Scientist: The target is the anti-sigma factor antagonist from Saprospira: MTFQLEQQDEICILELDDLWNPEENQSIIQEVERLIAQGQRLFLIDLGQMQFMNSSGLAFLISILTRARSAGGELALCRISPKIEQLLLMTRLRSTFEVADSREEALNILQALTKN

The starting antibody Fv, with its heavy (HC) and light (LC) chains each numbered sequentially, is: VH: DVQLQESGPSLVKPSQTLSLTCSVTGDSVTSGGWSWIRKFPGNRLEYMGYVAFDGSTYYNPSLKSRISITRDTSKNQYYLDLNSVTTEDTATYYCANNAGDYWGQGTLVTVSA VL: DIVLTQSPATLSVTPGNSVSLSCRASQSVFVALHWYQQKSHESPRLLIKFANERLSGIPSRFSGSGSGTDFTLSINSVETEDFGMYFCQQVLSRPRTFGGGTKLEIK

Predicted structure:
């Protein structure tokens, strides 16, 4: 798994692909923790390059979500494949995540939080 | 070093509003999420809700019609208002950060006629 | 709401012995489970976050394990300062919920 970090309007965007490697999860989680310590609160994970996800991938998404929410922020997902959406439904996680069809929609959801 | 301190009345009459203040030092209320938790007699803990870094709120659905969590960024405080209390709301009330690693001392609030 | 069931309700132990405290969730919370200690007249103290991540300053005799629905807090060689209440908390679903607690007391 590779990832790219970028910032847009106080939102940290993580773009992941389907070369997932669970050994990299801890380094990404540590980077998220470092960003939170520096004031980051809003996260977007773009899954548009990922067709499949296993239980380790779900645990990773949950690790980011719970850390963002513990800091008082939020995580949104965007561009999930039909197979990933089915996985979220089967595991009772679909309503746990804010999910958008596009990156623009996800940014709008998260930006609404910064305007309150 | 982050510190939280609850303040407010220790006795409230039924049907009144319970109002508590949490004073935060060592961090800004705008830099994190801040929660209210209560512990009933008999050691049952209930997560009441939180205010996010941007002032948006989440409330436990069991309390949604009665609870309000607000903040004052200039005083670095956040508040709990619980409306229409009954004796069932007698508990020790804690403020805490959302990560759970900083808690106030707790304040016992008794609801009694 | 996700219900967390802690067992046993009370655990009596002689200092120096090891114990395990159980927390069972009504549905999977993956690793989104925290453990707190609360001694008499004190606030809860976070010991373990995310099932197995011990906080800085927590003695190494405390460890957490499990995922999904079954979680364990282990205390190796219990010391006298360890007596008190222990609570698990799930942080996956809103509202966050706590277990009913396990009282650890001297035998």
């Amino acid at each position: 798994m590779t990832f790219q970090l970028e910032q847009q309007d106080e939102i940290c965007i993580l773009e992941l692909d389907d070369l997932w490697n669970p050994e990299e999860n801890q380094s990404i989680i540590q980077e998220v923790e470092r960003l939170i310590a520096q004031g980051q609160r809003l996260f977007l994970i773009d899954l548009g390059q990922m067709q499949f996800m296993n239980s380790s991938g779900l645990a990773f998404l949950i690790s980011i979500l719970t850390r963002a929410r513990s800091a008082g922020g939020e995580l949104a997902l965007c561009r999930i494949s039909p197979k990933i959406e089915q996985l979220l439904l089967m595991t009772r996680l679909r309503s746990t995540f804010e999910v958008a069809d596009s990156r623009e929609e996800a940014l709008n959801i998260l930006q609404a939080l910064t305007k309150n | 070093d982050v510190q939280l301190q609850e303040s407010g009345p220790s006795l409230v009459k039924p049907s009144q509003t319970l109002s508590l203040t949490c004073s935060v030092t060592g961090d800004s209320v705008t830099s994190g999420g801040w929660s209210w938790i209560r512990k009933f007699p008999g050691n049952r803990l209930e997560y009441m809700g939180y205010v996010a870094f941007d002032g948006s709120t989440y409330y436990n659905p069991s309390l949604k019609s009665r609870i309000s969590i607000t903040r004052d960024t200039s005083k670095n405080q956040y508040y709990l208002d619980l409306n229409s209390v009954t004796t069932e709301d007698t508990a020790t009330y804690y403020c805490a950060n959302n990560a759970g690693d900083y808690w106030g001392q707790g304040t016992l609030v008794t609801v009694s006629a | 709401d996700i219900v967390l069931t802690q067992s046993p309700a009370t655990l009596s132990v002689t200092p120096g012995n090891s114990v395990s405290l159980s927390c069972r969730a009504s549905q999977s919370v993956f690793v989104a489970l925290h453990w707190y200690q609360q001694k008499s007249h004190e606030s809860p103290r976070l010991l373990i976050k995310f099932a197995n991540e011990r906080l800085s300053g927590i003695p190494s005799r405390f460890s957490g394990s499990g995922s999904g629905t079954d979680f364990t807090l282990s205390i190796n060689s219990v010391e006298t300062e360890d007596f008190g209440m222990y609570f698990c908390q799930q942080v996956l679903s809103r509202p966050r919920t706590f277990g009913g607690g396990t009282k650890l007391e001297i035998k």

Colleague: All structures and outcomes here are computed, so each verdict rests on a modelled interface rather than an experiment.

Scientist: What does the first step, HC A99T, do?

Colleague: It makes the antibody far less likely to bind, by the model. HC A99, in CDR-H3, shares a backbone hydrogen bond with target S70, whereas the threonine variant cannot be placed reliably. A branched side chain may crowd this close approach.

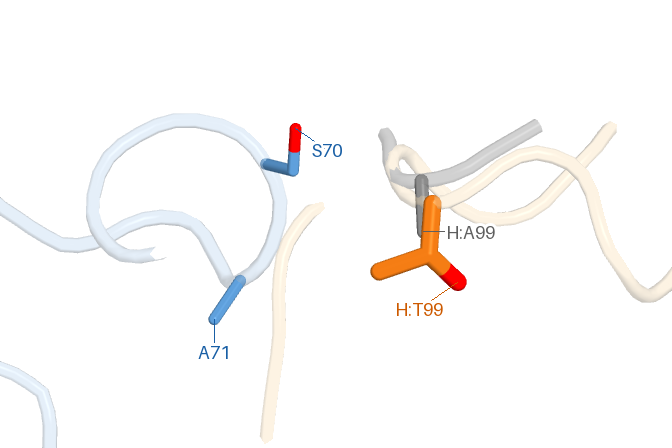
HC A99T beside target S70 and A71, with the old side chain gray, the new one orange and target residues blue. The close-ups each come from a single predicted structure, whose polar contacts are dashed; the text goes by what most predictions agree on, which may be fewer bonds.

Scientist: And going smaller, with HC A99G?

Colleague: The calculation sees little difference, so the starting design remains the incumbent. Glycine keeps the backbone bond to target S70, which needs no side chain, although LC R96 loses its own hydrogen bond to that serine.

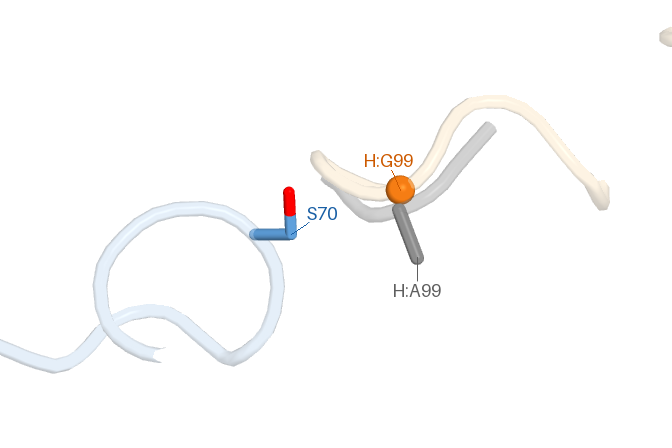
HC A99G beside target S70.

Scientist: How about HC F53Y with LC E53L?

Colleague: That pair underperforms in silico. In CDR-H2, tyrosine preserves the packing against target R41 and L42 and the backbone bond to G72, but loses G73. In CDR-L2, leucine only grazes target R67, where glutamate forms a salt bridge. Losing that charge pair is a plausible cost, though either substitution could be responsible.

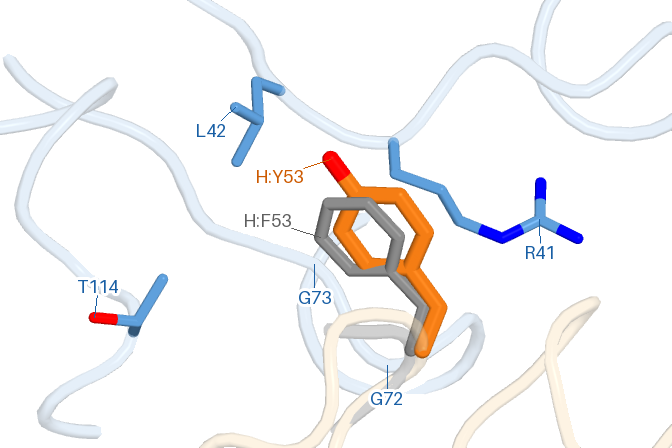
HC F53Y among target R41, L42, G72 and G73.

Scientist: What happens with LC F50W and LC R94K?

Colleague: They are strongly disfavored by the calculation. In the incumbent, LC F50 rests against target T66 and R67, while LC R94 lies along target R69, despite their like charges, and forms a salt bridge with target E74. The variant has no dependable pose, so keeping an aromatic ring and a positive charge is apparently not enough.

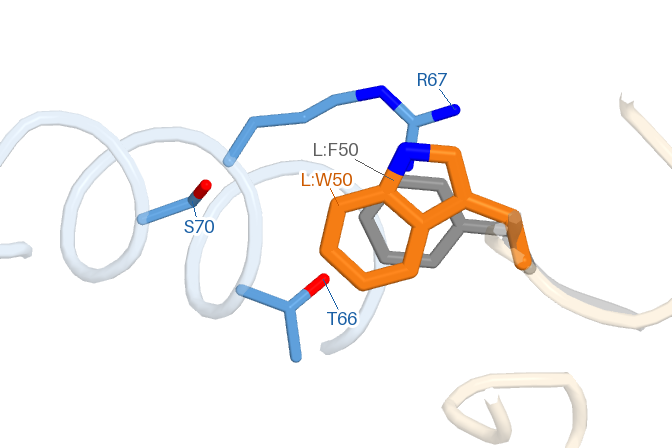
LC F50W near target T66, R67 and S70.

Scientist: What about HC D54S?

Colleague: By the model, it is far more likely to bind, and it becomes the incumbent. Serine still packs against target L113 but gives up aspartate's hydrogen bond to the target T114 backbone. LC V91 also loses its packing against target T66, and LC R96 its bond to target S70. These losses do not explain the gain; perhaps it helps to remove a charge beside a hydrophobic leucine.

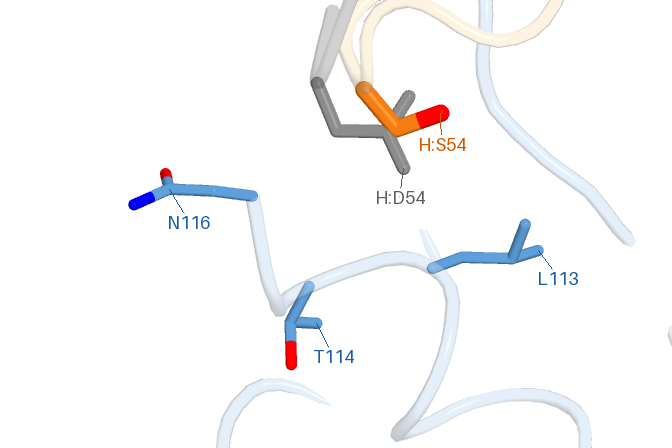
HC D54S near target L113, T114 and N116.

Scientist: How do LC F30Y and LC E53W fare?

Colleague: They underperform badly in silico. Tyrosine in CDR-L1 covers the same target patch as phenylalanine: L58, A59, I62 and L93. Tryptophan merely brushes target E33 and R67, removing a like-charge pairing with the former but also the salt bridge to the latter. The missing bridge, or a hydroxyl on a nonpolar patch, could account for the drop.

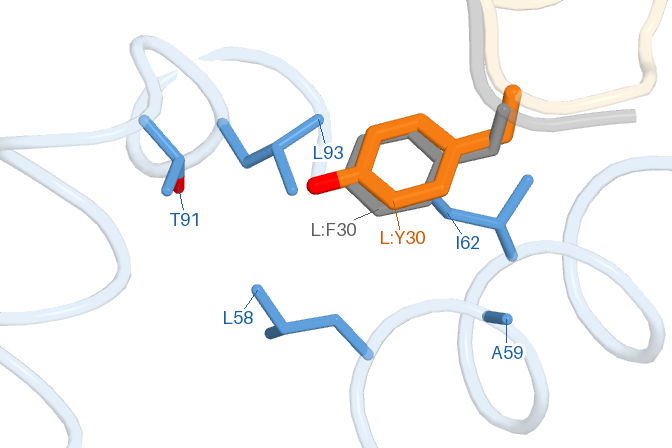
LC F30Y with target L58, A59, I62 and L93.

Scientist: And HC F53H together with HC S54F?

Colleague: The result is roughly a tie in silico, and the incumbent stays. Histidine retains target R41 and G72, including the backbone bond, but loses L42 and G73. The new phenylalanine next door extends from target L113 to L42 and T114, possibly compensating.

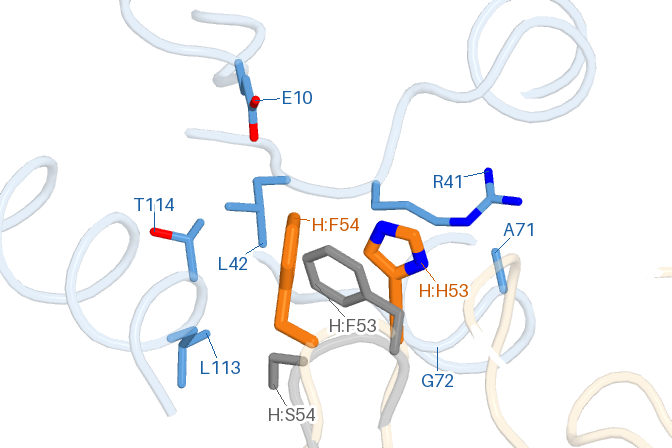
HC F53H and HC S54F among target R41, L42, G72, L113 and T114.

Scientist: What comes of HC A99S with LC F30M?

Colleague: The calculation disfavors them. Serine maintains the backbone bond to target S70. Methionine still touches target L58, A59 and I62 but no longer L93, so a flexible chain may cover this patch less well than a ring. The serine could also contribute.

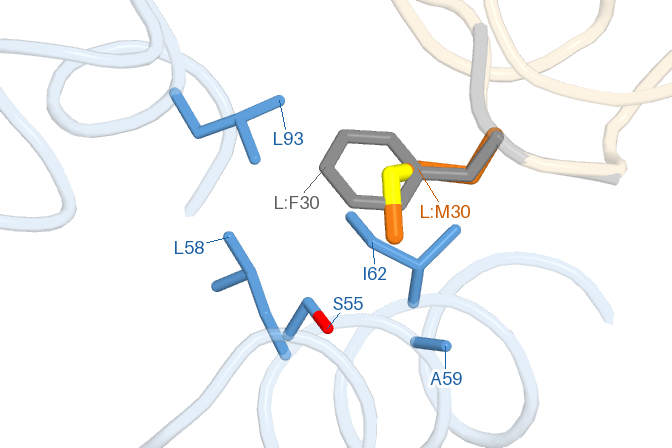
LC F30M with target L58, A59, I62 and L93.

Scientist: What does HC S56G change?

Colleague: It is about as likely to bind, by the model, and is not carried forward. Serine only skims target L113 and glycine makes no lasting contact, suggesting that this side chain contributes little.

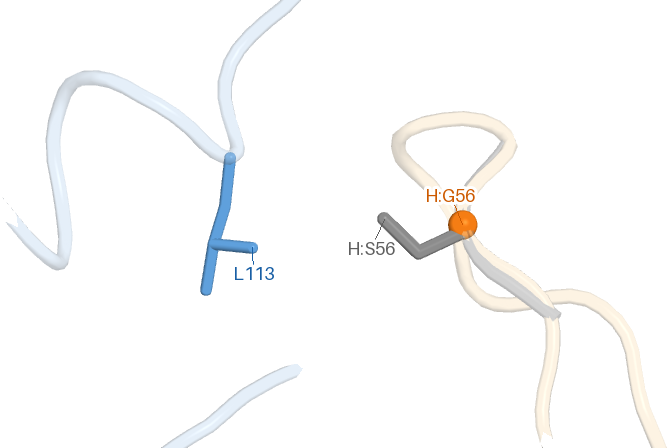
HC S56G near target L113.

Scientist: Suppose the step is HC Y50I plus LC R94Q?

Colleague: That design is heavily disfavored by the calculation. HC position 50 makes only glancing contact with target R69 either way. Glutamine in CDR-L3, however, loses both the packing against target R69 and the salt bridge to E74. LC K49 gains a salt bridge to target E33 and LC R96 regains its bond to target S70, without rescuing the design. The lost arginine is the likelier cause, but it is not isolated.

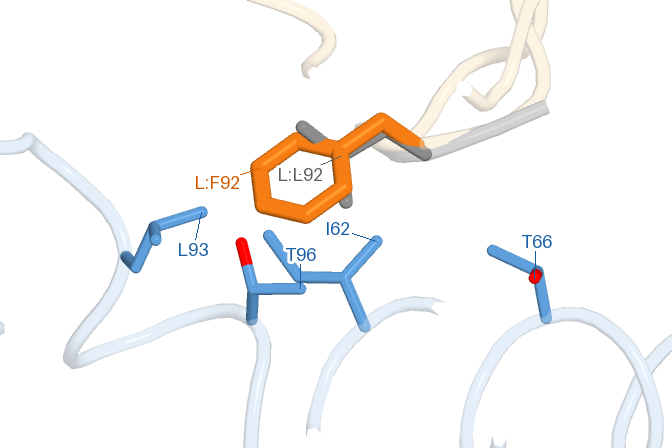
LC L92F, from the step that follows, laid onto the incumbent's pose near target I62, T66, L93 and T96.

Scientist: And HC F53G with LC L92F?

Colleague: Binding becomes much less likely, by the model. In the incumbent, HC F53 lies against target R41, L42, G72 and G73, and LC L92 against target I62, L93 and T96. No trustworthy pose emerges for the variant. Glycine removes a well-packed ring, while phenylalanine may overfill the leucine's space.

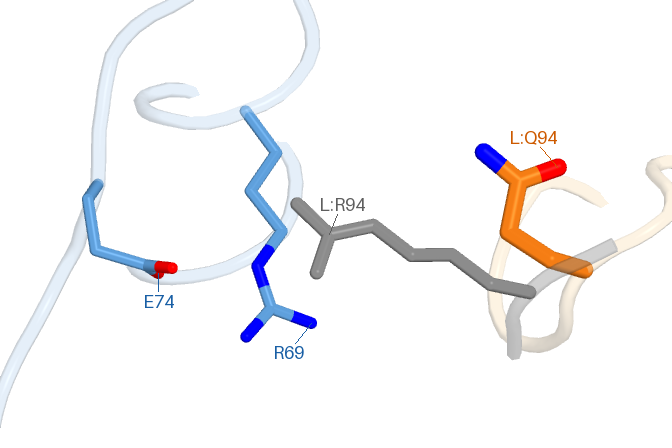
LC R94Q, from the preceding step, beside target R69 and E74.

Scientist: How about HC Y58H and HC N98I?

Colleague: This pair outperforms the incumbent in silico and replaces it. Histidine gives up tyrosine's faint contact with target E74. Isoleucine loses asparagine's hydrogen bond to the target R69 backbone but still packs against S70, and LC R96 recovers its bond to that serine. A nonpolar side chain may fit better here, though neither substitution can be credited alone.

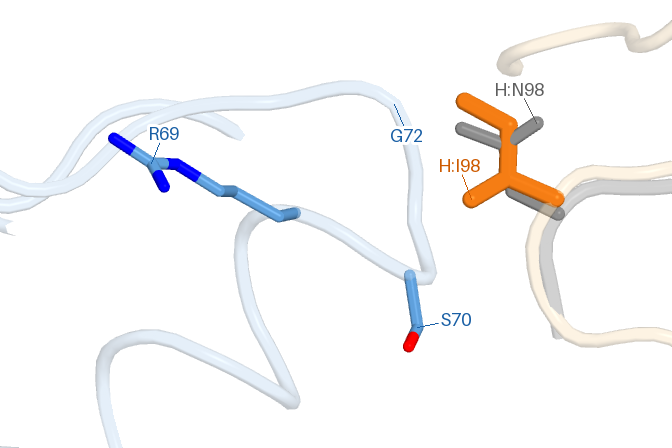
HC N98I near target R69, S70 and G72.

Scientist: What do HC G32K and HC G33N do?

Colleague: In silico, they underperform by a wide margin. Both CDR-H1 glycines lightly touch target A71 and G72, with HC G32 also near target R41. The variant cannot be positioned with confidence. There may be no room for side chains against this target loop, or CDR-H1 may need glycine's backbone freedom.

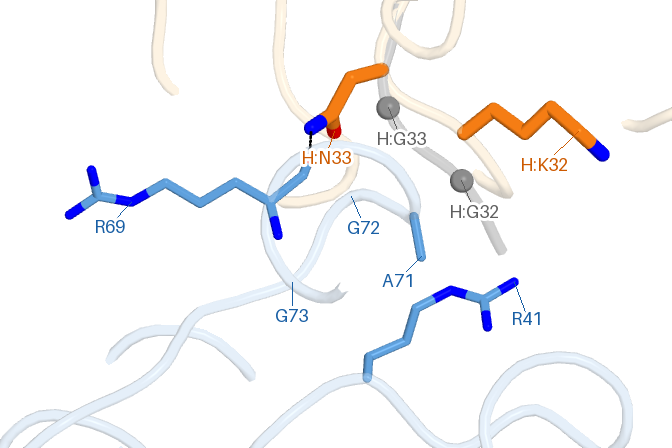
HC G32K and HC G33N near target R41, A71 and G72.

Scientist: And HC A52T with LC A32I?

Colleague: They are disfavored by the calculation. Threonine, like alanine, hardly meets target G72. Isoleucine turns a slight contact with target T66 into packing against I62 and T66, but LC F50 loses that threonine, which suggests competition for space. Meanwhile, HC S54 trades packing against target L113 for a bond to its backbone, and LC E53 is no longer close to target E33.

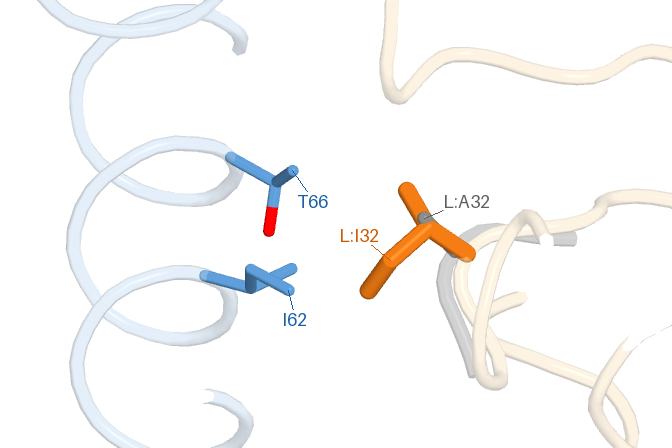
LC A32I beside target I62 and T66.

Scientist: What about LC V31A with LC S93M?

Colleague: The calculation favors this design, making it the incumbent. Neither valine nor alanine at LC position 31 holds a target contact. Serine at LC position 93 just reaches target T96, while methionine also brushes R92 and L93; LC L92 stops packing against target L93. Such light contacts do not clearly explain the improvement.

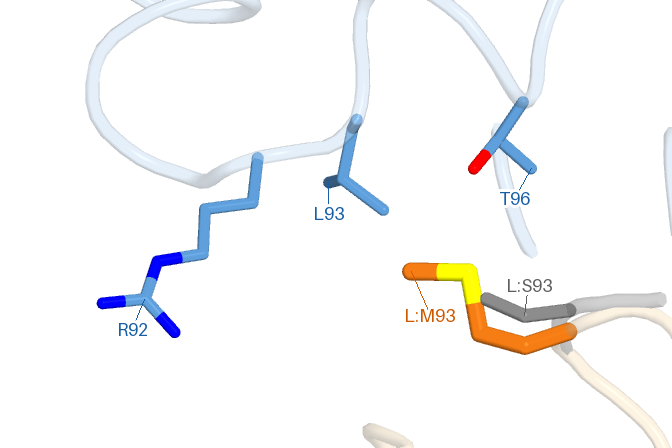
LC S93M near target R92, L93 and T96.

Scientist: Which design is best overall?

Colleague: The one carrying HC D54S, Y58H and N98I with LC V31A and S93M. Its interface is confidently predicted, and by the model it is far more likely to bind than the start. Its sequence is: VH: DVQLQESGPSLVKPSQTLSLTCSVTGDSVTSGGWSWIRKFPGNRLEYMGYVAFSGSTHYNPSLKSRISITRDTSKNQYYLDLNSVTTEDTATYYCANIAGDYWGQGTLVTVSA VL: DIVLTQSPATLSVTPGNSVSLSCRASQSVFAALHWYQQKSHESPRLLIKFANERLSGIPSRFSGSGSGTDFTLSINSVETEDFGMYFCQQVLMRPRTFGGGTKLEIK

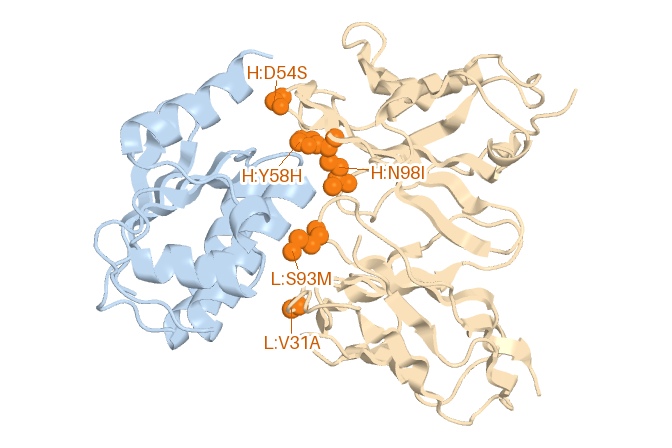
The final complex, with the target pale blue, the binder pale orange and side chains that differ from the start as orange spheres.

Scientist: So what does this target want from a binder?

Colleague: The predictions favor phenylalanines at three sites: LC F30 on target L58, A59, I62 and L93, LC F50 on target T66 and R67, and HC F53 on target R41, L42 and G72. LC L92 adds aliphatic packing against target I62. They also favor keeping the salt bridges from LC E53 to target R67 and from LC R94 to target E74.

Backbone hydrogen bonds join HC S31, F53 and A99 to target R41, G72 and S70 respectively, with HC I98 and LC R96 also engaging that serine. The clearest single-substitution lessons are serine over aspartate at HC position 54, and alanine or glycine over threonine at HC position 99. The paired steps argue, less directly, against breaking the salt bridges, stripping the rings, or adding bulk at the CDR-H1 glycines and LC A32.